# Side-chain mutations in a minibinder against a bacterial carrier domain-containing protein

Target sequence: MDKGEIAAVVRRELQRIAPEADIEALDPDGDVREELDIDSMDLLRFVTALDAELGVSVPESDYRRIATVRGCTDYLAEKLAQRAAQRAAQGRR

Starting binder sequence: SLLSEKEIKEKYERLKAGGYSNKDEVKELVKNIKAFFESVSSTMAEDVDEFLNNFDEFVKKPDFPEKIDALFELYIKRLKQQ

The two are predicted to dock like this:
């Protein structure tokens, strides 16, 4: 899954929690909580949706890394690459 | 004392099946989940408290059910970490 595909997932899930917002106009380096005026339960819903769709569990300690679309995309790409490398290593004897 | 894990899960499933129509019982469910987060010193307890302080506003929003589902999923995840 490339970063373009990951960014599309991130934007789609943000659109679900902020249905009236123009997510495509959102600054990829802008703080999504401030720009979208979302609360902590909205953030929890977003993180839960990412886990369901991509299988990446974002711990509370990493929430600052997913504060922007770019940061979240990079974070997910990193975690997905780590998972793929780990599975390849575990599959070798 | 607090509702057991089994009682919380049964209450959630019953409320979800009823479409979260009984808001007082949903609020009680959320209070019990907050108490669990307090018992394990999770910072989530403060976020849940804010949700409770604004509960009348939150129940009017169309995404209210999704927020309850997400909170319950986090509760289950934290239980497994105990």
């Amino acid at each position: 899954m490339d970063k373009g595909e990951i960014a599309a997932v991130v934007r789609r899930e943000l659109q679900r929690i902020a249905p009236e917002a123009d997510i495509e106009a959102l600054d990829p380096d802008g703080d999504v909580r401030e720009e979208l005026d979302i609360d902590s339960m909205d953030l929890l819903r977003f993180v839960t949706a990412l886990d369901a769709e991509l299988g990446v569990s974002v711990p509370e300690s990493d929430y600052r890394r997913i504060a922007t679309v770019r940061g979240c995309t990079d974070y997910l790409a990193e975690k997905l690459a780590q998972r793929a490398a780990q599975r390849a290593a575990q599959g070798r004897r | 004392s607090l509702l057991s894990e089994k009682e919380i899960k049964e209450k959630y499933e019953r409320l979800k099946a009823g479409g979260y129509s009984n808001k007082d019982e949903v609020k009680e469910l959320v209070k019990n989940i907050k108490a669990f987060f307090e018992s394990v010193s999770s910072t989530m307890a403060e976020d849940v408290d804010e949700f409770l302080n604004n509960f009348d506003e939150f129940v009017k929003k169309p995404d209210f059910p999704e927020k309850i589902d997400a909170l319950f999923e986090l509760y289950i995840k934290r239980l497994k970490q105990q």

The target is a bacterial carrier domain-containing protein, possibly a single domain of it, and the binder has 82 residues. The site is mostly helical. Target M41 and L44 offer nonpolar surface, accompanied by polar S40 and T48, basic R45, and acidic D39, D42 and E60.

The binder meets this site with its third and fourth helices. At the start, binder F51 rests against target M41, while binder A70, L71 and L74 gather around target L44. Salt bridges join binder K67 to target D39 and D42, and binder R78 to target E60.

All structures and binding outcomes here are computer predictions, not measurements. Each trial mutates the current lead, meaning the best binder so far, and is compared with it.

## Trial 1: A70R

A70R weakens the modelled interaction. The original alanine, in helix 4, sits against target L44 and R45, whereas the variant cannot be placed reliably on the target. Arginine may be too long for this space, and it would bring positive charge close to target R45.

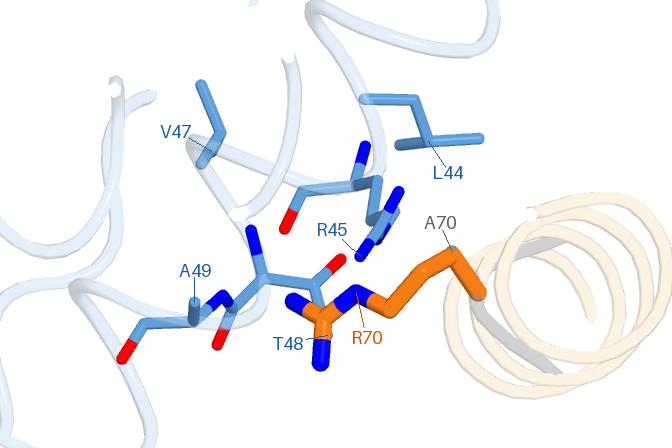
A70R overlaid on the earlier design's pose, with the old side chain gray, the new one orange, and target L44, R45, V47, T48 and A49 blue. Here and below, any dashes link polar atoms that lie close in one sampled model; the discussion ignores those that don't recur across predictions.

## Trial 2: M44H/R78K

With M44H/R78K, the binder is predicted to bind more weakly. Binder M44 grazes target M41, L44 and E60, and binder R78 pairs with target E60. The variant's binding geometry is uncertain. Histidine is more polar than methionine, and lysine has fewer hydrogen-bond donors than arginine, so either mutation could contribute.

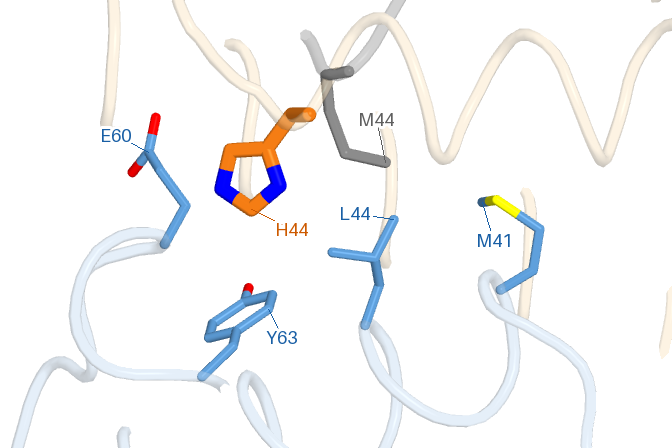
M44H beside target M41, L44, E60 and Y63.

## Trial 3: E73L

The E73L variant is less likely to bind, by the model. The glutamate in helix 4 only brushes target T48. Leucine could in principle meet the threonine's methyl group, but no dependable complex emerges, and the contacts do not explain the loss.

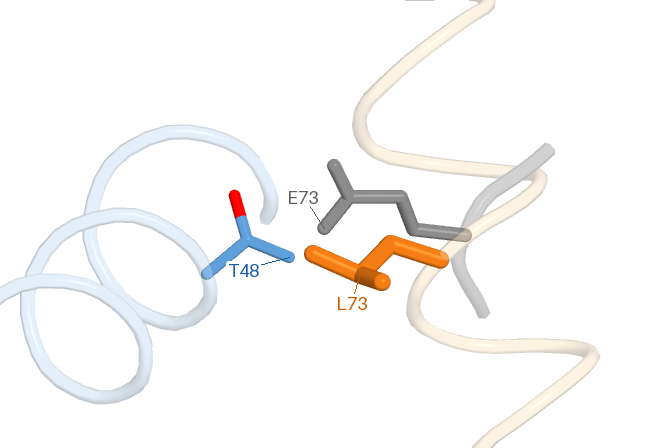
E73L next to target T48.

## Trial 4: E66W

The modelled interaction gets weaker with E66W. Binder E66, in helix 4, lies along target R45, and the variant has no well-defined placement. Tryptophan can stack against arginine, but here the added bulk or the loss of a complementary charge may outweigh that possibility.

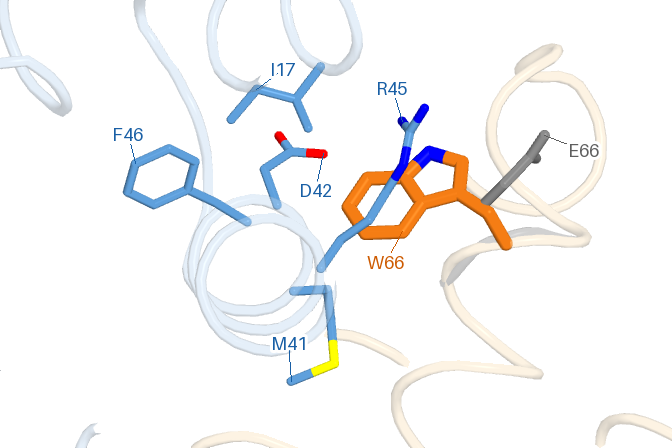
E66W superimposed on the earlier design's pose, with target I17, M41, D42, R45 and F46.

## Trial 5: S42P

S42P is predicted to bind more weakly. The serine lies at the start of helix 3 and has only marginal contact with target E60, and the variant's contacts cannot be assigned with confidence. Proline removes a hydroxyl and restricts the backbone, either of which might disturb the beginning of the helix.

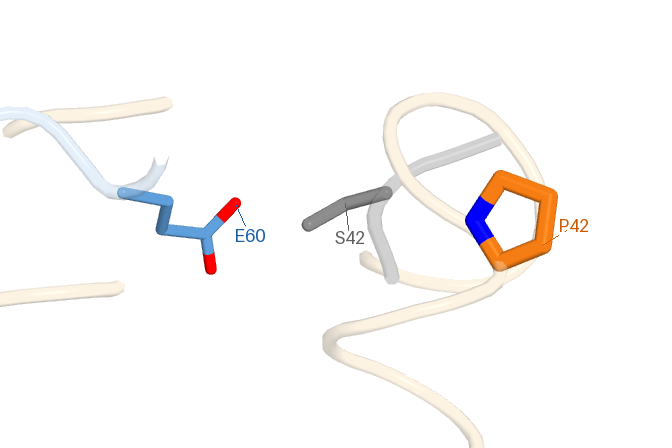
S42P laid onto the earlier design's pose, near target E60.

## Trial 6: S42Q

S42Q makes binding less likely, by the model. Serine's light touch on target E60 again gives way to an uncertain complex. Glutamine lacks proline's backbone restriction, so the two results together suggest that serine's small size or hydroxyl suits this position. The starting design remains the current lead.

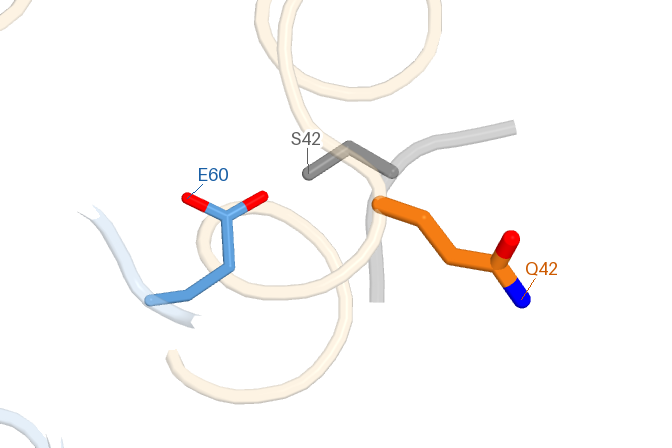
S42Q alongside target E60.

## Trial 7: D47M/D63S

D47M/D63S is predicted to bind far more tightly and becomes the current lead. In helix 3, binder D47 touches only target S40. Methionine keeps that contact, adds a backbone hydrogen bond to the same residue, and reaches target L43, L44 and Y63. A flexible nonpolar chain plausibly suits this patch better than a short charged one.

In helix 4, binder D63 forms a salt bridge with target R45 but also lies near the like charge of target D42. Serine gives up both the attraction and the repulsion, scarcely reaching either residue. Elsewhere, binder S41 gains a hydrogen bond and close contact with target E60, and binder E50 gains a salt bridge with target R33. The trial does not separate the contributions of the two mutations.

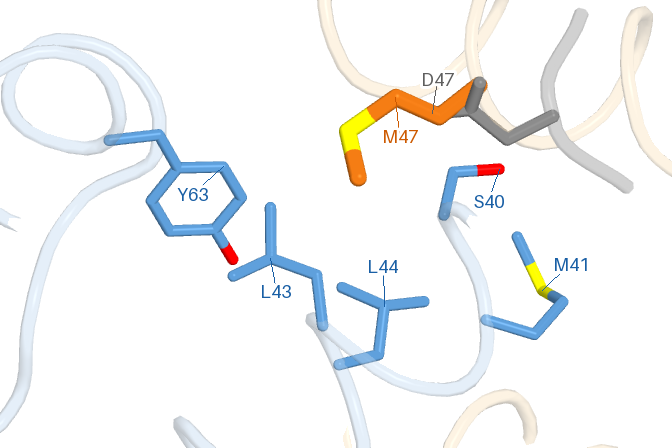
D47M among target S40, M41, L43, L44 and Y63.

## Trial 8: R78L

With R78L, the modelled interaction gets much weaker. The arginine in helix 4 forms a salt bridge with target E60, while leucine finds no lasting partner. Binder S41 also loses its packing against target E60, and binder M44 and A70 lose theirs against target L44. The charge pair therefore appears to help seat both helices.

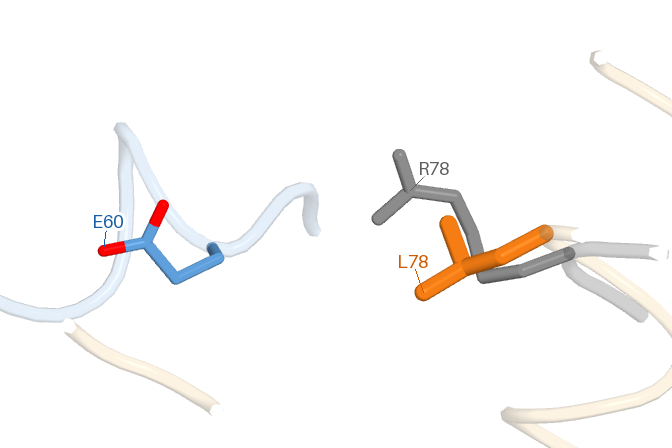
R78L with target E60.

## Trial 9: E50F

E50F leaves the binder far less likely to bind, by the model. The glutamate in helix 3 pairs with target R33, and the variant has no reliable bound arrangement. Phenylalanine supplies neither a negative charge nor comparable hydrogen bonding, which probably makes it a poor match for this polar spot.

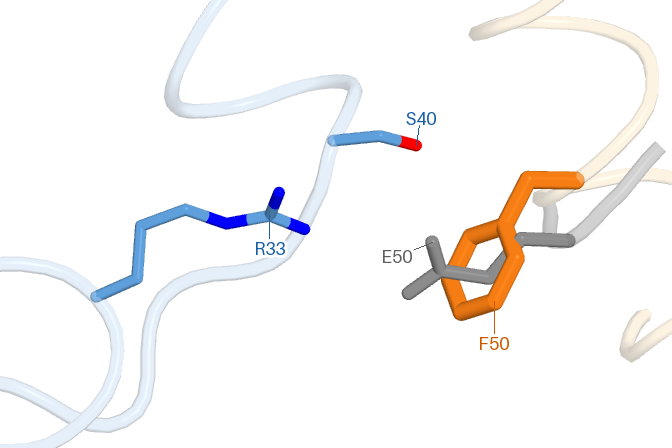
E50F near target R33 and S40.

## Trial 10: F51W

The F51W variant is predicted to bind much more weakly. Binder F51, in helix 3, rests on target M41, but with tryptophan the complex becomes uncertain. Both residues are aromatic, so the larger ring system or its polar NH group may be what fits poorly.

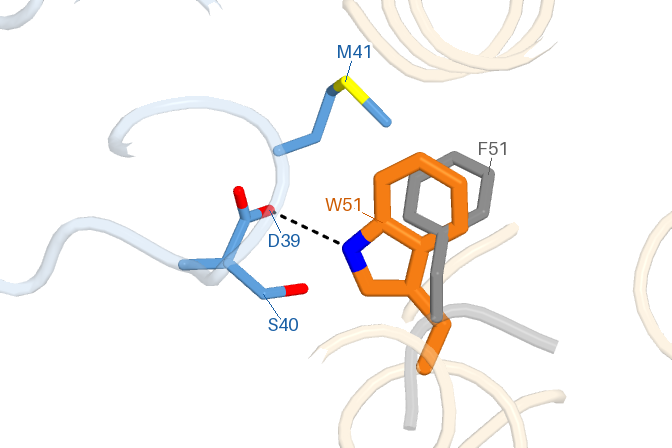
F51W beside target D39, S40 and M41.

## Trial 11: F51Y/E73R

F51Y/E73R greatly weakens the modelled interaction. In the current lead, binder F51 contacts target M41 and binder E73 skims target T48. No trustworthy placement is found for the variant. One mutation adds a hydroxyl near nonpolar surface and the other reverses a charge, and this trial alone cannot apportion the loss.

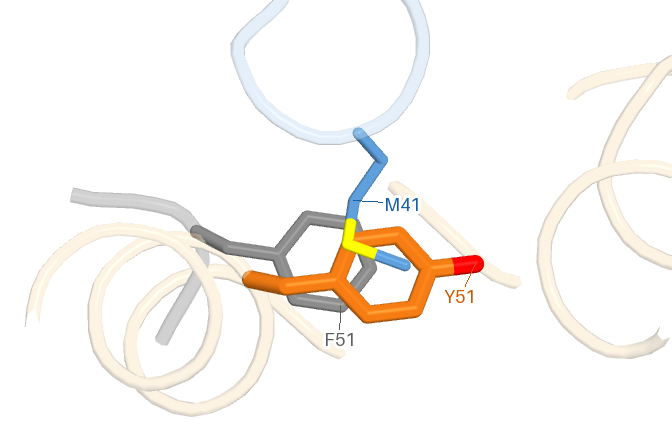
F51Y from the double mutant, with target M41.

## Trial 12: E73I

E73I makes the binder more likely to bind, by the model, and is carried forward. Isoleucine settles against target T48, which glutamate hardly reaches, and neighbouring binder L74 gains contact with that threonine too. Better coverage of its methyl group is a plausible reason.

Nonpolar character alone is not a sufficient explanation, since leucine at this position fares worse in trial 3. The difference could lie in isoleucine's branching or in the D47M/D63S background, which the leucine variant lacks.

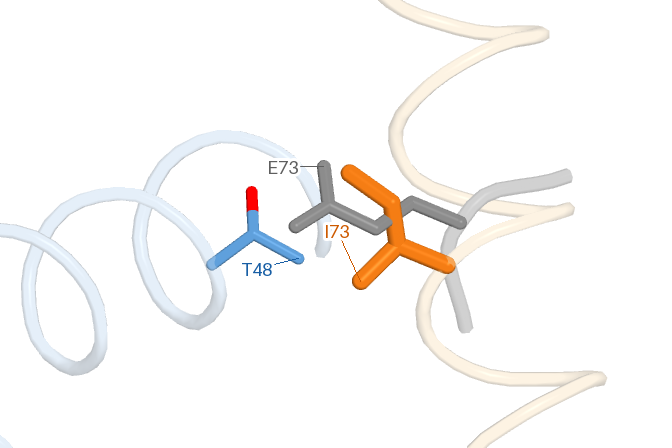
E73I next to target T48.

## Trial 13: T43Y

With T43Y, the binder is predicted to bind more weakly. The threonine in helix 3 lies against target E60, and tyrosine keeps that contact while also reaching target Y63. The contacts do not account for the decline, and touching more of the target evidently need not improve the prediction.

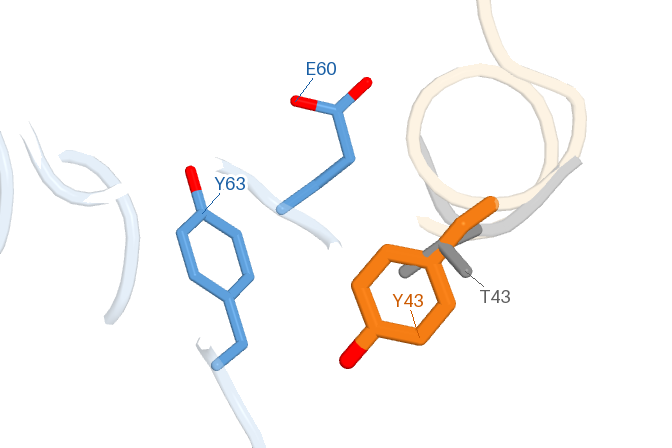
T43Y alongside target E60 and Y63.

## Trial 14: A70K/L71D

The modelled interaction gets far weaker with A70K/L71D. Binder A70 nestles against target L44 and R45, and binder L71 lightly touches target M41 and L44. The variant cannot be positioned with confidence. Lysine may crowd or repel target R45, as proposed for arginine, while aspartate puts charge near nonpolar surface and may destabilize helix 4. Either mutation or both could be responsible.

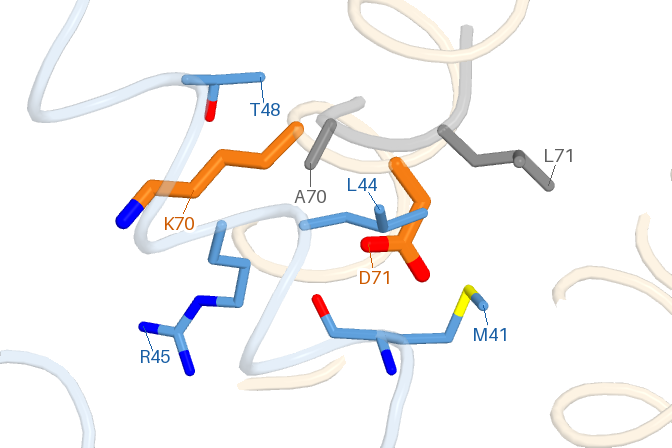
A70K/L71D overlaid on the earlier design's pose, with target M41, L44, R45 and T48.

## Trial 15: F58Q

F58Q strengthens the modelled interaction and joins the current lead. The phenylalanine in helix 3 leans against D39 in a target loop, whereas glutamine forms a hydrogen bond with it. An amide is probably a better partner for this carboxylate than a nonpolar ring. Binder E66 also gains a salt bridge with target R45, and binder K67 now lies against that arginine without their positive charges coming close.

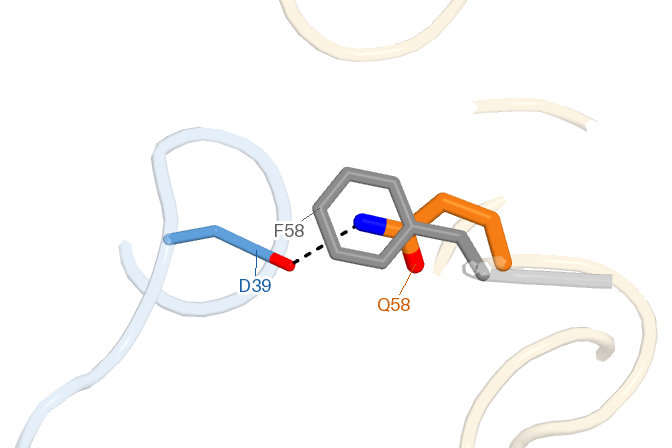
F58Q with target D39.

## Trial 16: M47E/V48L

By the model, M47E/V48L is much less likely to bind. Binder M47 spans target S40, L44 and Y63, of which glutamate retains only S40. At binder position 48, leucine makes fuller contact with target M41 than valine does. Elsewhere, binder M44 loses contact with target L44, binder L74 with target T48, and binder E50 loses a hydrogen bond to target S40.

Returning an acid to position 47 is a plausible cause, consistent with trial 7. Neither trial isolates that position, however, and the larger leucine could also shift the helix.

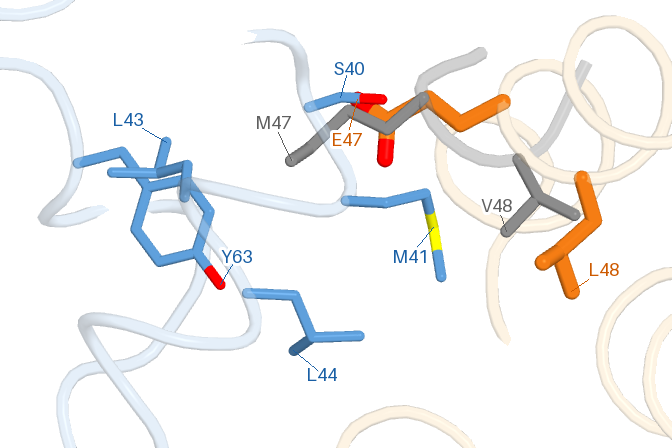
M47E/V48L among target S40, M41, L43, L44 and Y63.

## Trial 17: F51Y

On its own, F51Y is predicted to bind more weakly. Tyrosine preserves phenylalanine's contact with target M41, but the salt bridge between binder E66 and target R45 disappears. Together with F51W, this suggests that the position disfavors extra size or polarity. The larger loss in trial 11 may involve E73R, although the backgrounds differ.

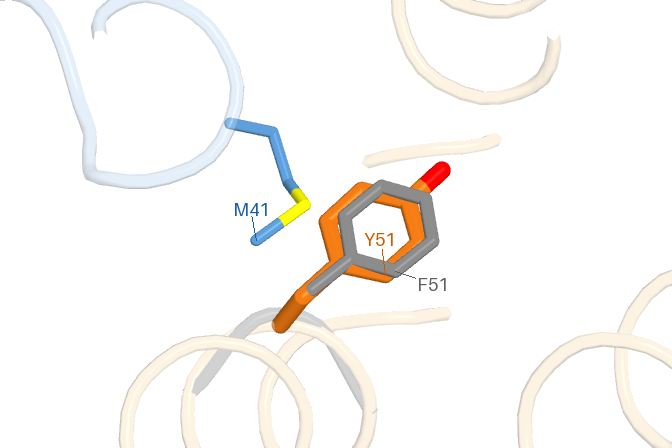
F51Y beside target M41.

## Trial 18: K67E

K67E makes the modelled interaction weaker. The lysine in helix 4 forms salt bridges with target D39 and D42. Glutamate still lies against target M41 and R45, but it places a negative charge near both aspartates, and binder A70 loses contact with target L44. Replacing attraction with repulsion is the likely cause.

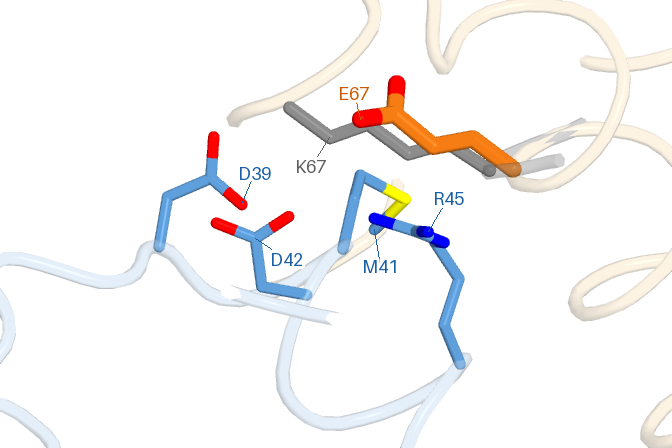
K67E near target D39, M41, D42 and R45.

## The design carrying D47M/F58Q/D63S/E73I

The best design overall is the current lead from trial 15. It is predicted to bind far more tightly than the starting design, and its interface is modelled with confidence.

Final binder sequence: SLLSEKEIKEKYERLKAGGYSNKDEVKELVKNIKAFFESVSSTMAEMVDEFLNNFDEQVKKPSFPEKIDALFILYIKRLKQQ

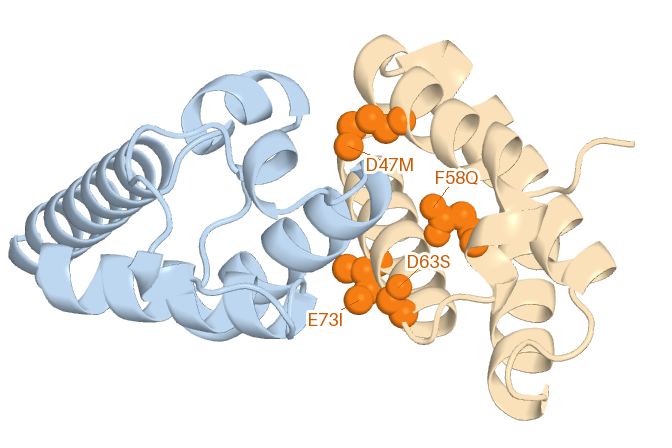
The whole final complex, with the target pale blue, the binder pale orange, and the side chains that differ from the start as orange spheres.

## What the target wants from a binder

The predictions favor a nonpolar centre built from two binder helices. On helix 3, M47 reaches target S40, L44 and Y63, M44 adds cover for target L44, and F51 meets target M41. On helix 4, small A70 fits beside target L44 and R45, L74 spans target L44 and T48, and I73 rests on target T48.

Around that centre, they favor complementary charges and hydrogen bonds. Basic binder residues meet the target's acids: K61 pairs with target D39, K67 with target D39 and D42, K77 with target D51, and R78 with target E60. Acidic binder E66 pairs with target R45. Binder S41, E50 and Q58 form hydrogen bonds with target E60, S40 and D39, respectively. Serine is preferred to the alternatives tried at binder position 42, while the support for binder S63 comes only in combination with M47.

The predictions argue against reversing the charge of binder K67, replacing binder R78 or E50 with a nonpolar residue, and enlarging the ring of binder F51. They also disfavor bulky aromatics at binder positions 43 and 66 and a long basic side chain at position 70. On the less direct evidence of paired mutations, acids are best avoided at binder positions 47 and 71, which face the target's nonpolar patch.